The starting design is a 66-residue minibinder that rests three of its helices against the target, the C-terminal domain of a Corynebacterium protein annotated as Activator of Hsp90 ATPase homologue 1/2-like. Every structure here is computed, and every effect on binding is a prediction from those modelled interfaces rather than a measurement.

Target sequence: MSHQRSPETPEMLSYTISGFISRCPVQVYEAIVDHRQLSRHFATGGAQGRMSAGATVTWDFDDGSGPCTVEVLQAAHSRCLILEWSSPDAGEPAGSTTVEFAFEPANDFTRTKLTITESGWPPTTAGTRKALRECHRWTTMLTGLKAWLEHGVVLGRDLHR

Starting binder: MSFVEEVIAELAKLSTKEQQREALEEVAYRASASRLRELLDDPEFSGMLEFYFPEVYRLIRRRAGY

In silico complex, binder last:
Amino acid sequence: MSHQRSPETPEMLSYTISGFISRCPVQVYEAIVDHRQLSRHFATGGAQGRMSAGATVTWDFDDGSGPCTVEVLQAAHSRCLILEWSSPDAGEPAGSTTVEFAFEPANDFTRTKLTITESGWPPTTAGTRKALRECHRWTTMLTGLKAWLEHGVVLGRDLHR
Amino acid sequence: MSFVEEVIAELAKLSTKEQQREALEEVAYRASASRLRELLDDPEFSGMLEFYFPEVYRLIRRRAGY
């Protein structure tokens, strides 16, 4: 039960996660924008189309939610990707969010700090619940990407049976 | 496969910045000016090149005739 709204316009919710991958920014970036790689570690129902600035691509998570459309807003190779999408989730709320990937080289270009920020969730109970579910999805993506790049292992399939 | 895609694929096989710089220098000296212009005309690739490999970026521009 809400008591009172802030006197200022409430800001939409966002969250940030990050982690290190022992691969250079070129390799980490390619593992995301190359639909053949993304299909292995993240969009295991199939990713269609290479991500480049202005592109529209399709991701399928092989979880019964069906394919979703992703708009690539900005792409600076090995530095930054910005997407807009409405993630395929049976839960509420509907609406698009923005996902930003930041790639920072470390250890003389042999490692990458990958930072993922998703924003645009309404500051409501339903918006918070969906943001938490999406935070879990992107955290799972980060760990699956690390496993894929460093060890050639596909973790994302059947992870949450 | 475009020449940009070929160069990216070669860079993605290499583990260190020095190895990538050396590979890009080889491209700069062996590729035709027309091929080098293809690299520079791709804004995503050329932006990455300028940001991470500025000396090689300048070399490629010179050999491309820019």

Binder helix 1 meets target Q27, E30 and H77 through I8 and A12. Helix 4 lays E44, M48, F51 and Y52 along target A75 to R79, with E44 also hydrogen bonding to the backbone of target A53. Binder K17 and Q20, from helix 2, join Y52 and F53 around target F109. Each step modifies the best design so far, which I'll call the reference.

The first step, A12→L/Y66→R, is predicted to outperform the starting design. Alanine 12 offers only a backbone hydrogen bond to target Q27. Leucine keeps that bond and adds packing against target V26, Q27 and E30, though binder I8 loses target H77. Position 66 makes no steady contact either way, so the added helix-to-helix packing is the likelier cause. This variant becomes the reference.

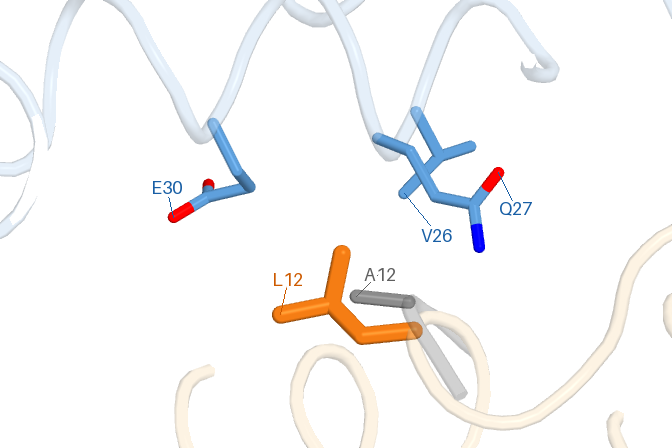
A12→L beside target V26, Q27 and E30, with the old side chain gray, the new one orange and target residues blue. Here and below, any dashes link polar atoms that lie close in one sampled model; a bond that most other predictions lack is treated as absent in the text.

For L12→V/F53→G, the computed call is weaker binding. Valine retains leucine's partners, but glycine removes the ring that leans on target F109 from the loop after helix 4. That loss is a plausible cause, though the shorter side chain at 12 may contribute.

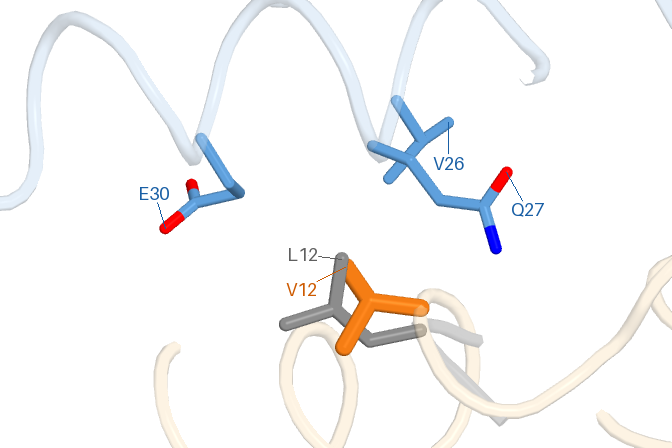
L12→V with target V26, Q27 and E30.

Once E44→Y/F51→E is made, the modelled interaction is badly undermined, and no reliable pose emerges. In the reference, E44 sits against target S52 and A75 while bonding to the A53 backbone, a role a bulky ring may fill poorly. Glutamate at 51 could in principle pair with target R79, which F51 rests against, but there is no sign of that benefit.

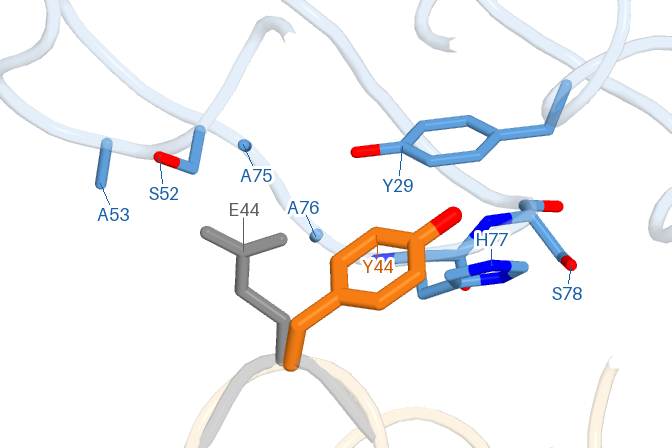
E44→Y laid onto the reference pose, near target S52, A53 and A75.

The Q20→W/F51→W variant is predicted to bind far less well than the reference. W20 reaches target C24 and V26 as well as F109, and W51 still meets R79. Elsewhere, binder E44 gains a salt bridge to target R50 but leaves S52, and L12 loses its Q27 bond and E30 packing. The two large rings may be nudging the binder out of its seat.

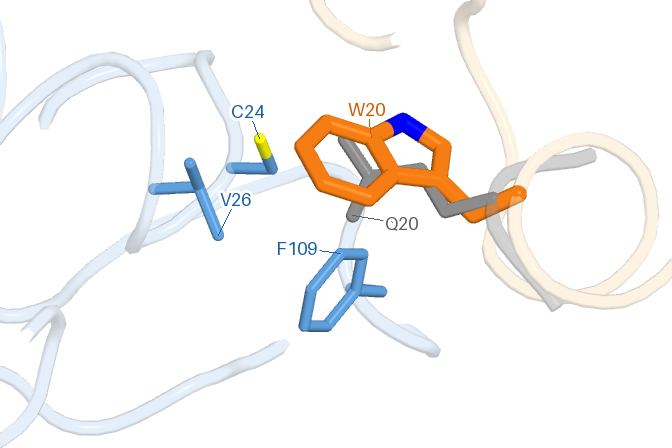
Q20→W with target C24, V26 and F109.

The prediction for L12→I/K17→I/Q20→R/F51→V is much weaker binding, with no dependable placement. This alters the contacts with the target's V26 helix, F109 and R79 all at once, so no single change can be blamed.

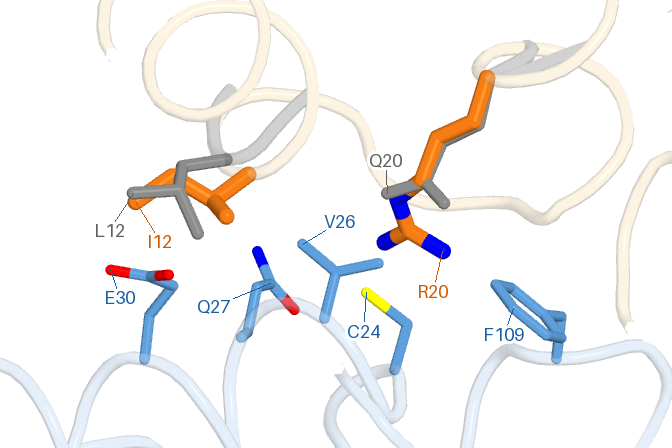
L12→I and Q20→R laid onto the reference pose, near target V26, Q27, E30 and F109.

With E44→A/F53→M, the computed interaction is sharply weakened and the pose becomes uncertain. Alanine has no side-chain group to bond with the target A53 backbone, and methionine replaces the flat ring against target F109 with a flexible chain. Either loss could matter.

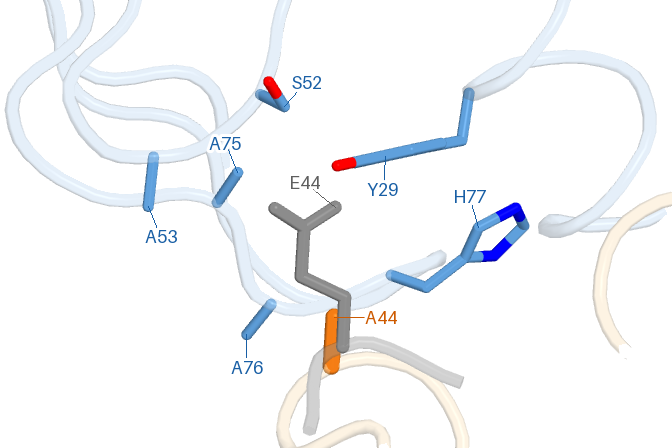
E44→A near target S52, A53 and A75.

K17→I/F51→E is expected to fall far short of the reference, again without a trustworthy pose. Lysine's long chain lies against target F109, and branched isoleucine may lack the reach. Both changes have appeared in other poor combinations, and this one does not separate them.

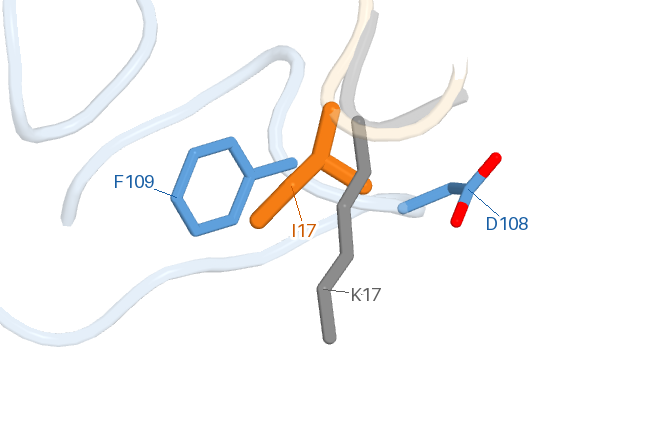
K17→I laid onto the reference pose, beside target D108 and F109.

For Q20→G/E44→N, predicted binding drops steeply. Glycine gives up target F109 and is also a poor helix former. The shorter N44 bonds to the backbone of target A75 and touches A76, abandoning S52 and A53. Binder Y52 gains a bond to the target F103 backbone and I8 regains H77, evidently without compensating.

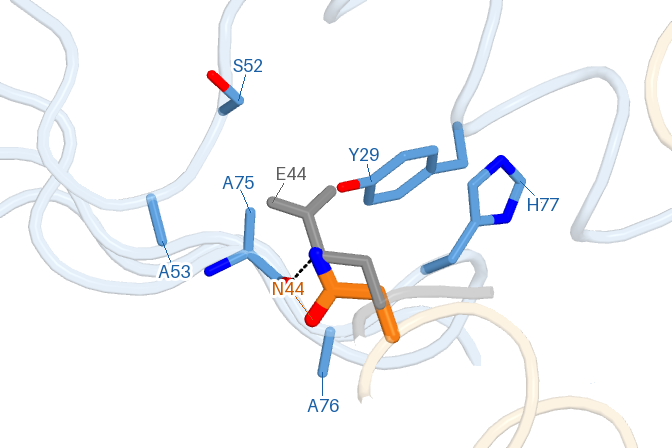
N44 from the E44→N change, near target A53, A75 and A76.

Making K17→E/E44→K severely undermines the modelled interaction and leaves no convincing pose. Both charges are reversed. Lysine at 44 cannot accept a hydrogen bond as glutamate does, and an acid at 17 might be repelled by nearby target D108.

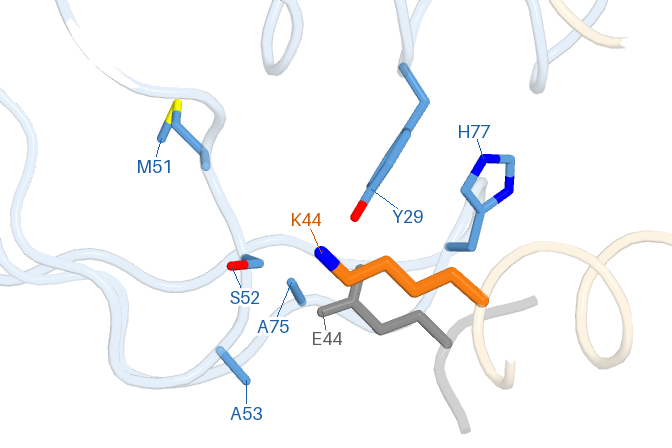
E44→K near target S52, A53 and H77.

L14→W/E44→H is predicted to underperform the reference by a wide margin. Loop residue 14 only grazes the target before and after. H44, like asparagine, bonds to the backbone of target A75 instead of A53, which suggests that not just any polar side chain will do here.

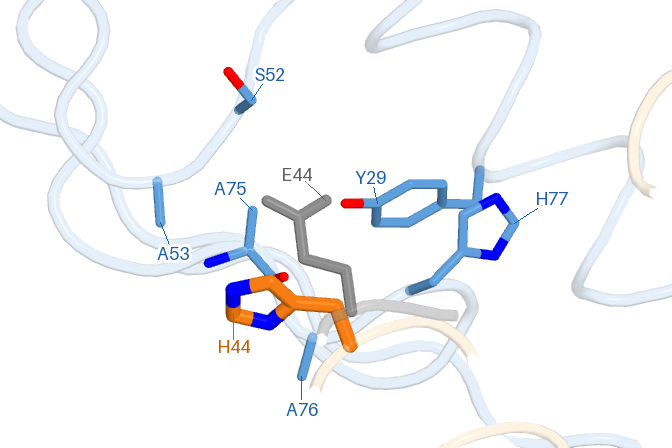
E44→H near target S52, A53 and A75.

The computed verdict on K17→L/Q20→W is far weaker binding, with no settled pose. Both original residues touch target F109, so making that neighborhood greasier is not enough. Tryptophan may be too bulky, or lysine may supply something leucine cannot.

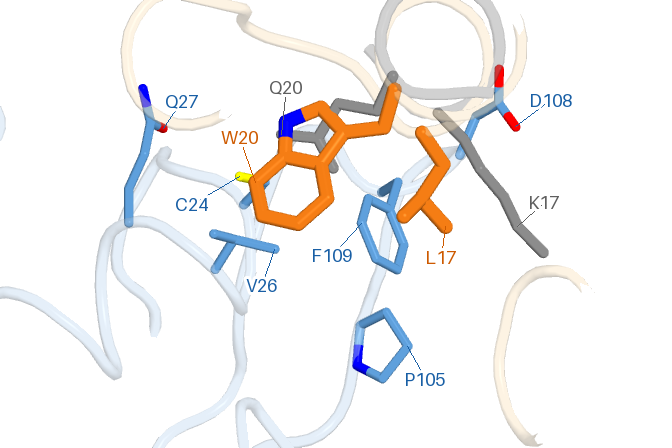
K17→L and Q20→W laid onto the reference pose, near target V26, D108 and F109.

After T16→N/M48→F, the predicted interaction stays about as it was. Phenylalanine extends methionine's contact with target H77 to V26 and S78, while loop residue 16 goes from resting against target T110 to brushing D108 through T110. A gain and a loss may cancel, or neither may matter much. The reference stays.

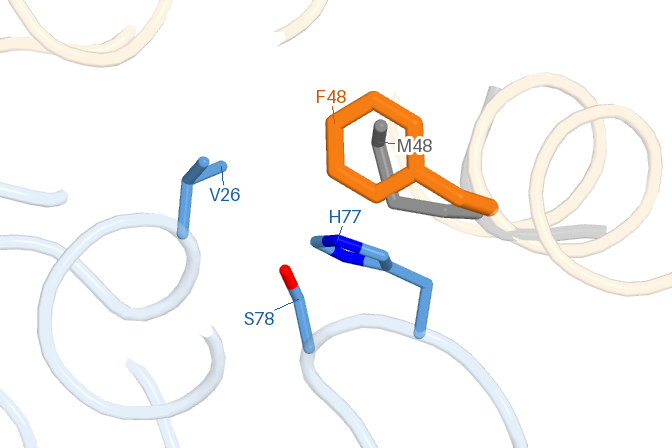
M48→F with target V26, H77 and S78.

I8→Y/E44→V/M48→T/Y52→W is modelled as far inferior to the reference and cannot be placed reliably. It replaces I8 at target E30 and puts two beta-branched residues into helix 4, which may destabilize it. It also removes Y52, which bonds to the target S78 backbone and nestles among S78, R79, P105 and F109. The individual costs are unknown.

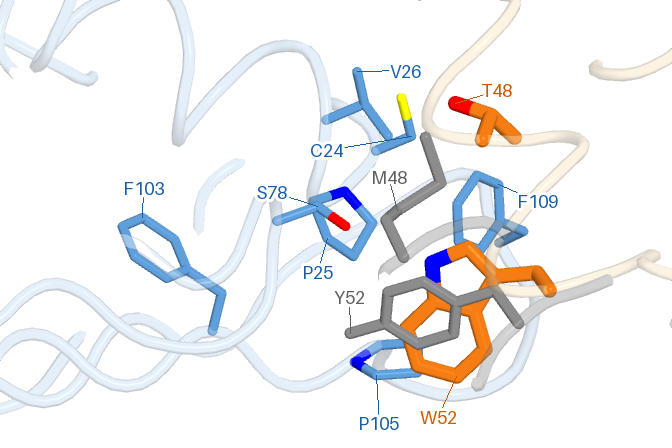
Y52→W and M48→T near target V26, S78, P105 and F109.

For L12→I/F51→V, the prediction is improved binding, and this becomes the reference. Isoleucine keeps leucine's partners, valine still meets target R79, and binder L14 gains a backbone hydrogen bond to target Q27. Position 51 apparently needs no ring, and a smaller residue may let the binder settle better. The fifth step contained these same changes, so its poor result points to K17→I, Q20→R or both.

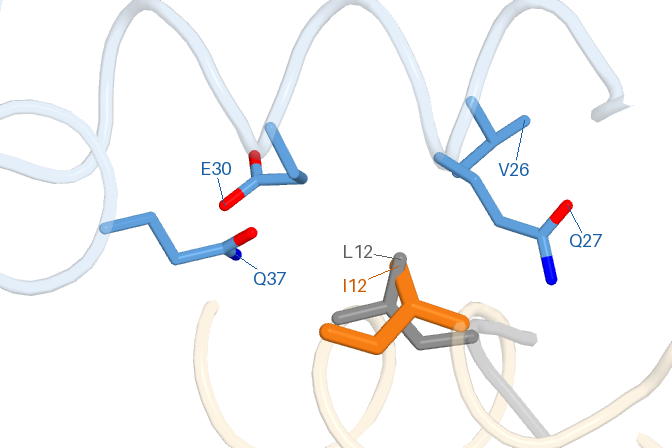
L12→I with target V26, Q27 and E30.

With L14→A/R21→E/E26→V/V51→A, the computed interaction is weakened. A14 loses the backbone bond to target Q27, while A51 still reaches R79 with less surface to offer. Binder positions 21 and 26 have no stable target contact before or after, though they could act through helix 2 stability or overall charge.

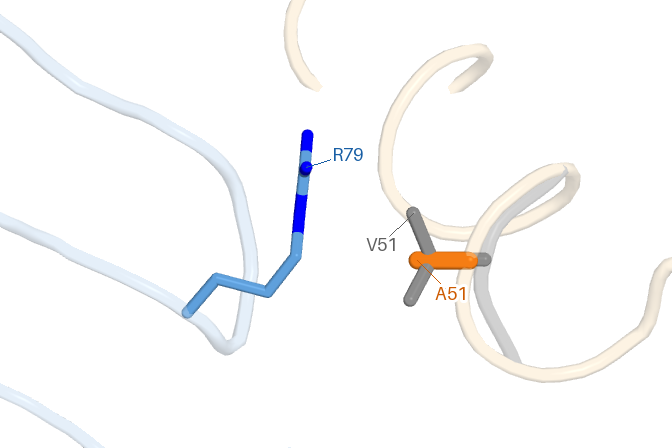
V51→A beside target R79.

I12→L/Q20→L/E22→R/M48→F is predicted to outperform the reference and is carried forward. Q20 only skims the target in the reference, whereas L20 sits against target F109. F48 again spans target V26, H77 and S78, position 12 keeps its partners, and 22 stays clear of the interface. Binder T16 also gains packing on target T110, and K17 gains packing and a backbone-to-backbone bond with D108. A snugger fit around the F109 loop is a reasonable inference, but no change is isolated.

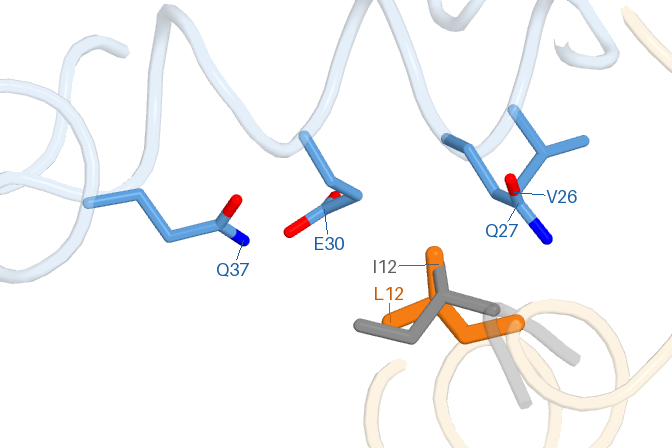
I12→L with target V26, Q27 and E30.

That last variant is the best overall, with a confidently modelled interface and far better predicted binding than the start. Its net changes are A12→L/Q20→L/E22→R/M48→F/F51→V/Y66→R.

Final binder: MSFVEEVIAELLKLSTKEQLRRALEEVAYRASASRLRELLDDPEFSGFLEVYFPEVYRLIRRRAGR

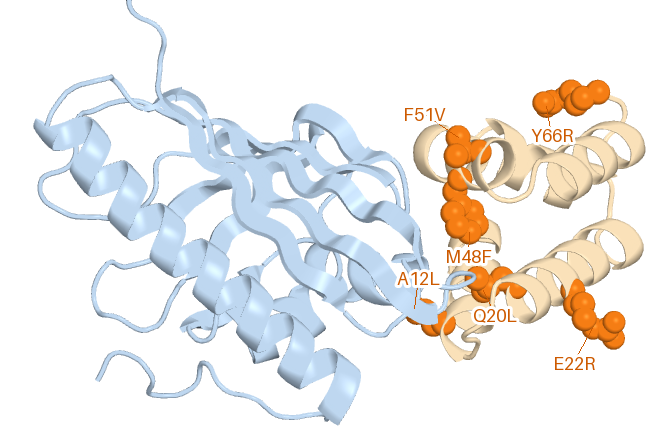
The final complex, with the target pale blue, the binder pale orange and side chains that differ from the start as orange spheres.

The predictions favor medium-sized hydrophobic side chains fitted around a few preserved anchors. On the binder, that means leucine or isoleucine at 12 against the target's V26 helix, supported by I8 and L14, and leucine at 20 against target F109. Valine at 51 suits target R79, and phenylalanine or methionine at 48 suits H77. The apparent anchors are E44, bonding to the target A53 backbone, and K17, Y52 and F53 around target F109. Every variant replacing one of these is predicted to bind worse, with the evidence broadest for E44 and K17, although none was changed alone. With the same caveat, the predictions argue against tryptophan, arginine or glycine at 20, and against glutamate or tryptophan at 51.